# Fitting a minibinder to an ASCH domain-containing protein

This site on an ASCH domain-containing protein from Methanococcoides sp. poses a problem of mixed chemistry. Acidic side chains lie around a hydrophobic leucine and tryptophan, and a neighbouring loop carries lysines. A binder has to cover the greasy surface while compensating the charged groups for any water it displaces.

Target sequence: MRLLKVNQPWASMIAHGDKEIEVRSRNTNIREKIAIYATKTPPSSKDMEYVRNFFERDLQKKVPDYLMNLPTGRILATATLRKSVPFTPKMWKEERLWHMAPEVFFEEGHTFGWYLEDVVKLDSPRVCNLKKGTVVWDRTELQL

Starting 64-residue binder: MREISLAVLKRLYREYRDYFSFAEILRIVRSLRSRGFGDEEALAFFRRRFDRYGARGVLEYFLQ

Folding the sequences together gives this model.
Amino acid sequence: MRLLKVNQPWASMIAHGDKEIEVRSRNTNIREKIAIYATKTPPSSKDMEYVRNFFERDLQKKVPDYLMNLPTGRILATATLRKSVPFTPKMWKEERLWHMAPEVFFEEGHTFGWYLEDVVKLDSPRVCNLKKGTVVWDRTELQL
Amino acid sequence: MREISLAVLKRLYREYRDYFSFAEILRIVRSLRSRGFGDEEALAFFRRRFDRYGARGVLEYFLQ
């Protein structure tokens, strides 16, 4: 199964079904069930502040409890990658509830929404070894 | 403030964003939840009211 590397907090937001669009700088032709892997990189304080404000101020909701303990170096979920869409400024604004990403992630002409569906969160995150030097994609033989 | 379902918020915004701002949708959904509606009941009630009274009728009912 293909494995998508995602930094926290975005990986957990996908795994819990809150974030449905992953934001990338490139198109992909991959259309299949994939594993969502949370990288070993600790979440930045800037990203955590943005996400807390997004829930509390923009959505006027409590910050989800899962954001208080973010697993790293683990597969969190499986999801189906349905499409890759180049974002215009209009689409970026209109899809904010699904991508949940800060404005700094958007660059016109260089931003794509990878649409994820059928998310299945694992009961327990699975540690897995990745190939050295892979950045976006890897593979796992784990039974998921 | 009452918790709102993100799923309900997303569905209503996608369907009605030509008629309501995000802030208006958010206030309407909160009003429905405070009145004891579940997510599916809230969706059905909102859609029924919009179909009968249009955007202005929805705003007048929920934002008075």

All structures and binding outcomes here are computed, and none has been measured.

At the start, the binder's first helix lays K10, Y13 and R14 against the patch formed by target L97 and W98. Its N-terminal loop meets target K61 and K62, and its second helix reaches target L59, Q60 and L97. Each step modifies the best design so far and is compared with it.

## Step 1: K10R + F22L

K10R + F22L is predicted to strengthen binding, and both substitutions are kept. Like the lysine, R10 pairs with target E20, lies against L97 and W98, and hydrogen-bonds to the D18 backbone, but its guanidinium also reaches the backbone of target G17 and L97. In helix 2, L22 retains the phenylalanine's contact with target L97 and adds R96. Either substitution could supply the gain.

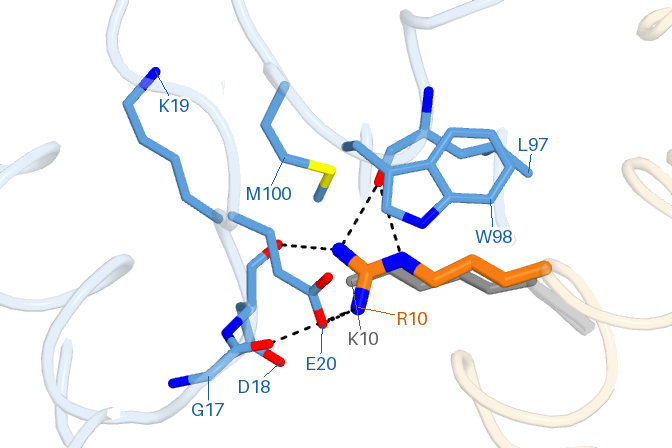
K10R, with the old side chain in gray, the new one in orange, and target residues including D18, E20 and L97 in blue. Dashes in these pictures mark polar contacts in a single prediction; the text counts only contacts that most of the models share.

## Step 2: R10K + S21E + L43Y

R10K + S21E + L43Y leaves predicted affinity about level and is set aside. Lysine gives up arginine's extra backbone bonds but still engages target D18 and E20. Binder positions 21 and 43 make no lasting target contact before or after. Either basic residue seems to serve at position 10.

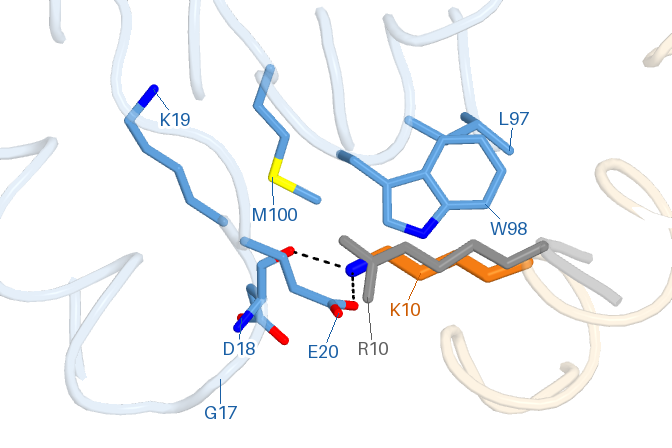
R10K beside target D18, E20, L97 and W98.

## Step 3: R14D + R30E + R33F

With R14D + R30E + R33F, predicted affinity falls steeply, so the arginines stay. R14 rests on target W98, while R30 and R33 in helix 2 meet target Q60. The variant cannot be placed reliably. Removing so much positive charge and adding acids plausibly repels this largely acidic site.

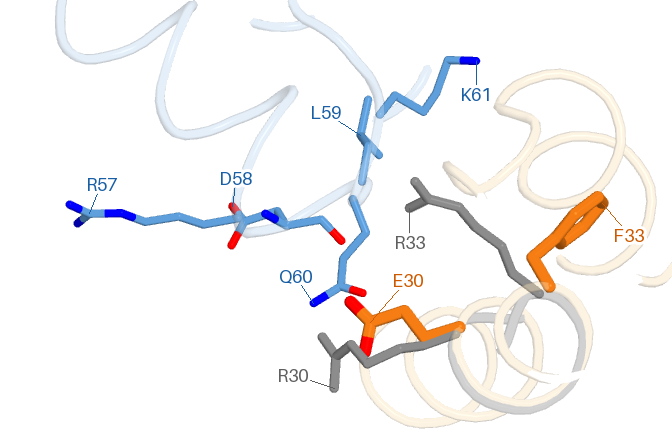
R33F and R30E near target D58, L59 and Q60, overlaid on the earlier pose.

## Step 4: E3W + Y13F

E3W + Y13F underperforms in silico and is dropped. W3 lies along target Q60, K61 and K62 but lacks the glutamate's salt bridge to K61 and hydrogen bond to the K62 backbone. F13 keeps target E94 and W98 but loses L97. The added bulk apparently fails to repay these losses.

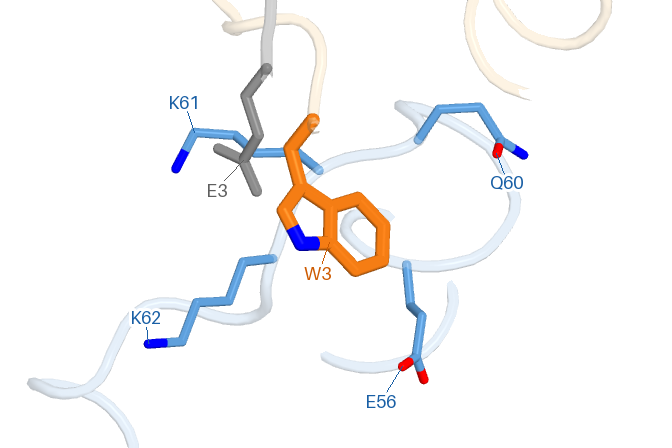
E3W beside target Q60, K61 and K62.

## Step 5: R10K + R47N

Predicted binding holds steady with R10K + R47N, and the best design so far stands. Lysine again preserves the salt bridge to target E20 and the packing against L97 and W98, while position 47 in helix 3 stays off the interface. Arginine's additional hydrogen bonds look dispensable.

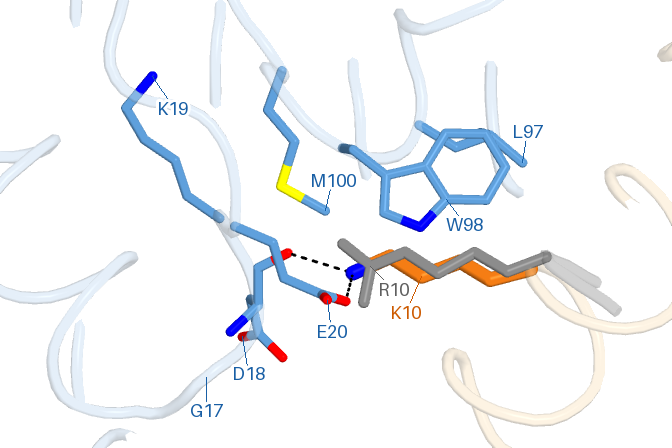
R10K among target G17, D18, E20 and W98.

## Step 6: E3Q + R10M

E3Q + R10M is predicted to weaken binding greatly and is discarded. No dependable complex emerges. Both replacements roughly preserve length but remove charge, so the likely cost is the salt bridges from E3 to target K61 and from R10 to target E20.

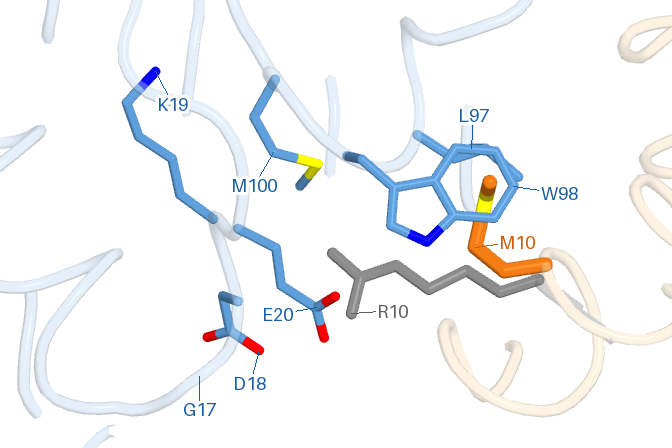
R10M superimposed on the earlier pose, with target D18, E20 and W98.

## Step 7: R10V

R10V alone sends predicted affinity sharply down, so arginine stays. The binder no longer settles into a clear position. Valine is too short and apolar to reach target E20 or donate hydrogen bonds to the target backbone, which suggests that hydrophobicity alone is insufficient here.

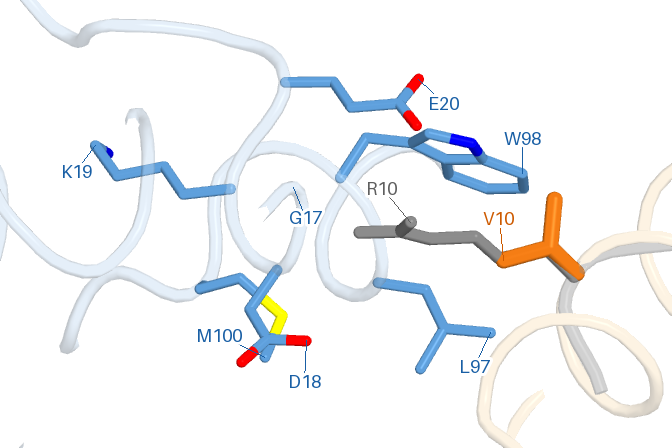
R10V on the earlier pose, facing target E20, L97 and W98.

## Step 8: I4L + R10H + R14Q

I4L + R10H + R14Q underperforms badly in silico and is rejected. I4 only grazes target K61, whereas R10 and R14 both lean on target W98. The new arrangement is uncertain, but histidine, shorter and mostly neutral, is probably a poor partner for target E20.

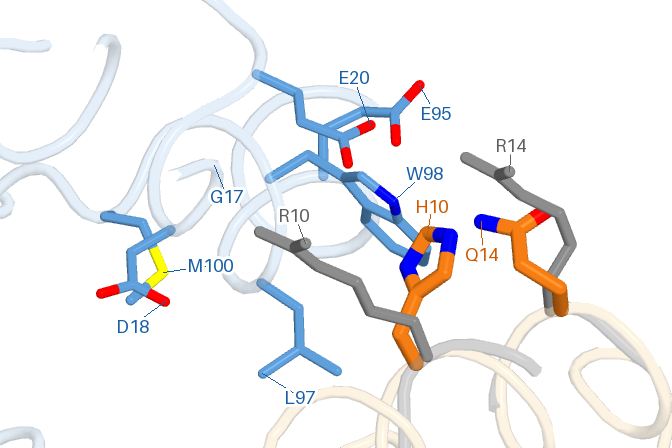
R10H and R14Q overlaid on the earlier pose near target E20, E95 and W98.

## Step 9: L6S + R10A

A large fall in predicted affinity follows L6S + R10A, and neither is kept. The variant has no trustworthy docking geometry. Serine trims the helix 1 leucine that touches target D18, and alanine removes nearly all of R10's side chain. Given R10V, the latter could suffice.

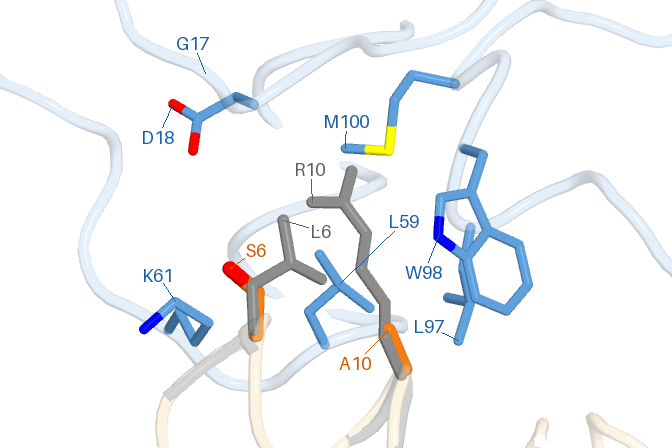
R10A and L6S on the earlier pose, with target D18, L97 and M100.

## Step 10: L43Y + F45E + R49I

Predicted affinity rises with L43Y + F45E + R49I, and all three are carried forward. They sit in helix 3, without persistent target contacts in either form. Elsewhere, binder I4 regains a backbone hydrogen bond to target K61, but that also happens in steps 2 and 5 without benefit. The contacts do not explain this gain.

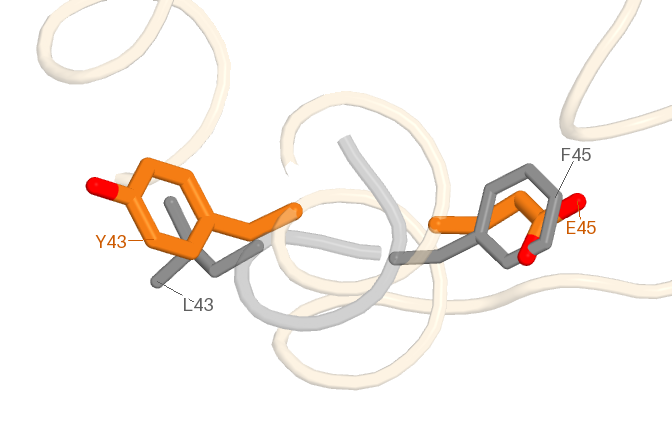
L43Y and F45E, with no target residue close enough to draw.

## Step 11: I4Y + Y13R + R14I

I4Y + Y13R + R14I is predicted to weaken binding severely and is abandoned. Beforehand, the I4 backbone bonds to target K61, Y13 covers target E94, L97 and W98, and R14 adjoins that tryptophan. Afterwards, no convincing fit is found. Disrupted packing on the hydrophobic patch is one possible cause.

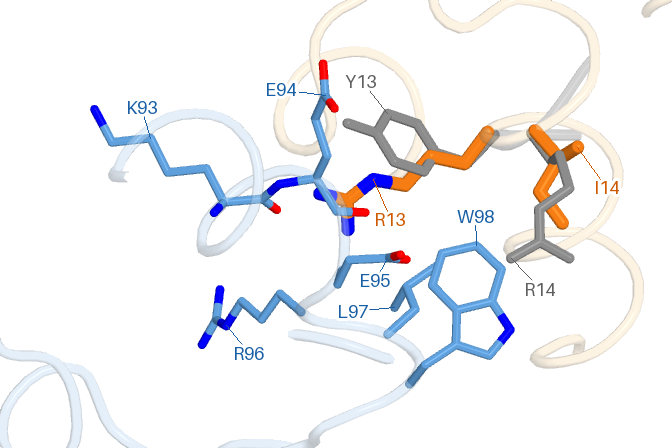
Y13R and R14I laid over the earlier pose, beside target E94, L97 and W98.

## Step 12: I4Y

I4Y alone outperforms the best design so far in silico and is adopted. The backbone bond to target K61 persists, and the tyrosine now sits against target L59 and K61 and hydrogen-bonds to the L59 backbone. A ring with a polar tip seems well suited to this partly polar surface. The loss in step 11 therefore probably comes from position 13, 14 or both.

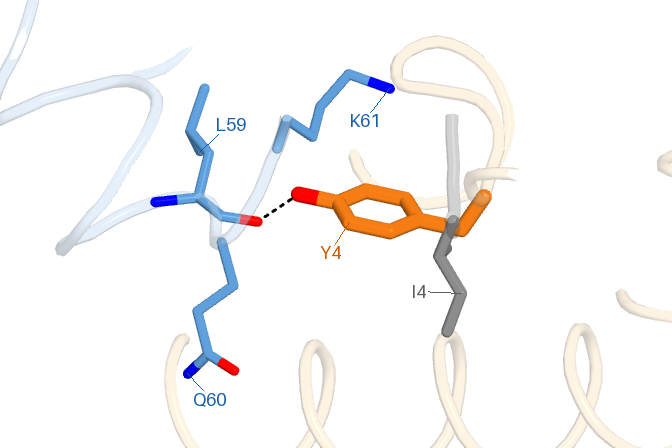
I4Y alongside target L59, Q60 and K61.

## Step 13: E3D + L6I + R10E + L22N

Predicted affinity falls heavily with E3D + L6I + R10E + L22N, and the set is dropped. The binding mode is unresolved, but R10E would confront target D18 and E20 with another acid. Shortening E3's reach to target K61 and making L22 polar beside target L97 may compound this. L6 has only glancing contacts to lose.

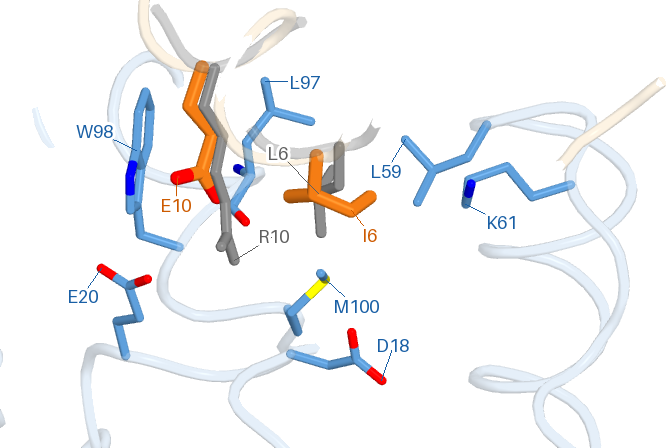
R10E and L6I on the earlier pose, near target D18, E20 and L59.

## Step 14: R10N + L22A + L26N

R10N + L22A + L26N underperforms by a wide margin in silico and is not retained. Its placement is unreliable. Asparagine cannot reproduce the salt bridge to target E20, and replacing the helix 2 leucines presumably thins the packing of position 22 against target L97 and position 26 against target L59 and Q60.

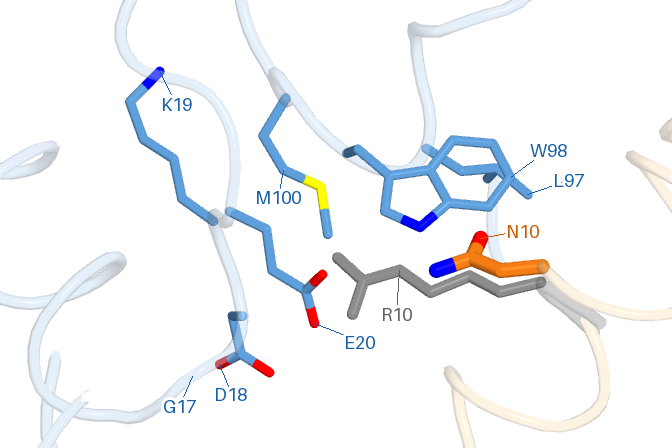
R10N superimposed on the earlier pose beside target D18, E20 and L97.

## Step 15: S21E

S21E makes no appreciable difference to predicted affinity, so serine remains. Neither side chain holds onto the target from this loop position, which probably explains why the charge is tolerated.

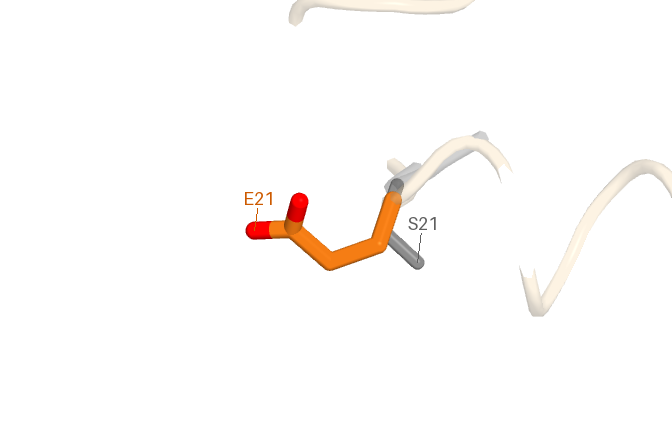
S21E, with no target residue near enough to show.

## Step 16: R10K + Y13W + S21E + S31R

R10K + Y13W + S21E + S31R is predicted to strengthen binding and becomes the best design so far. W13 covers target L97 and W98 as tyrosine does, and replaces packing against target E94 with a hydrogen bond to its backbone. K10 keeps target D18 and E20, while positions 21 and 31 remain outside the interface. Since R10K and S21E appear in earlier neutral steps, the broader indole ring is the likeliest contributor, although it is not isolated.

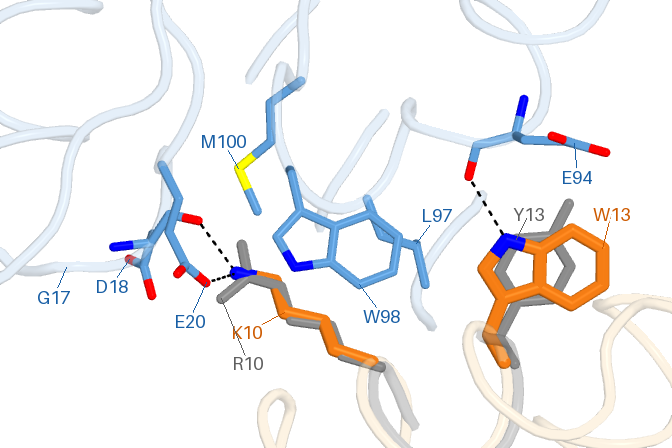
R10K and Y13W with target E20, E94, L97 and W98.

## Step 17: L9A + D18E + R30V

The binder substitutions L9A + D18E + R30V leave predicted binding essentially unchanged and are not taken up. A9 loses most of the leucine's contact with target L97. V30 still touches target Q60 but cannot hydrogen-bond to it, and binder position 18 stays clear of the target. Either these losses matter little, or a new salt bridge from binder E21 to target K93 offsets them.

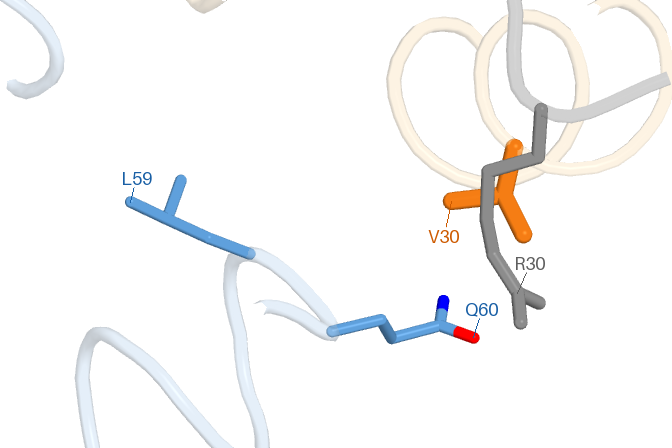
R30V next to target L59 and Q60.

## Step 18: W13Y + R17F + S34A

With W13Y + R17F + S34A, predicted affinity falls sharply, and the variant is discarded. Y13 still covers target L97 and W98 but loses the backbone bond to E94. In the following loop, F17 touches target E94 without arginine's salt bridge. Position 34 contacts nothing consistently. The loss of polar bonding to that glutamate is the probable cause.

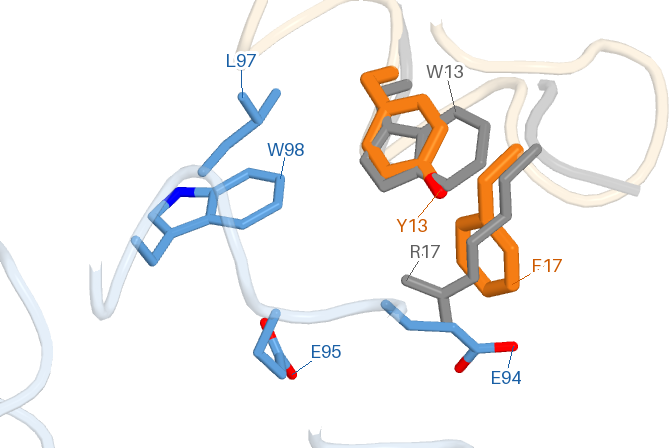
W13Y and R17F beside target E94, L97 and W98.

## Step 19: E3M + K10R

E3M + K10R is predicted to weaken binding substantially and is rejected. R10 keeps the lysine's partners and adds a backbone bond to target L97, but M3 lets go of target K61 and K62. Because arginine serves well at position 10 earlier, the missing glutamate is the stronger suspect.

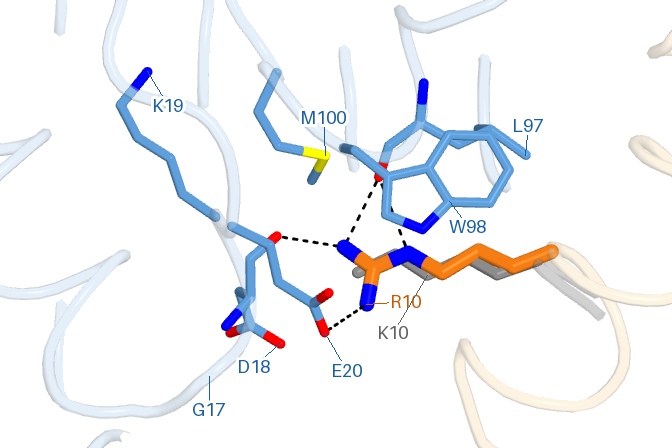
K10R near target D18, E20, L97 and W98.

## What this target wants from a binder

The best design overall comes from step 16 and far outperforms the start in silico, with a confidently modelled interface. It carries I4Y + Y13W + S21E + F22L + S31R + L43Y + F45E + R49I, with position 10 back at lysine.

Final sequence: MREYSLAVLKRLWREYRDYFELAEILRIVRRLRSRGFGDEEAYAEFRRIFDRYGARGVLEYFLQ

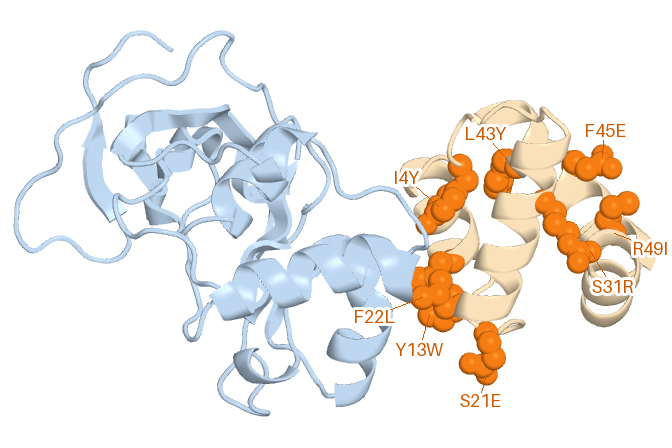
The final complex, with the target in pale blue, the binder in pale orange, and side chains that differ from the start as orange spheres.

The predictions most consistently favor a long, positive side chain at binder position 10. Lysine and arginine both lie across target L97 and W98 while engaging E20 and the D18 backbone. Every variant with another residue there fares far worse, although only valine is tested alone.

Nearby, they favor an aromatic residue at position 13, probably best as tryptophan, supported by R14 against target E95 and W98 and by R17 paired with target E94. At the N-terminus, they favor glutamate at position 3 for target K61 and K62, and tyrosine at position 4 for target L59 and K61. Binder L22 and L26 complete the packing, though their separate contributions are untested. The helix 3 substitutions help as a group, for reasons the contacts leave open.

The changes to avoid, on these predictions, are a neutral or acidic residue at position 10, acids in place of the interface arginines, and hydrophobic side chains in place of the salt bridges at positions 3 and 17.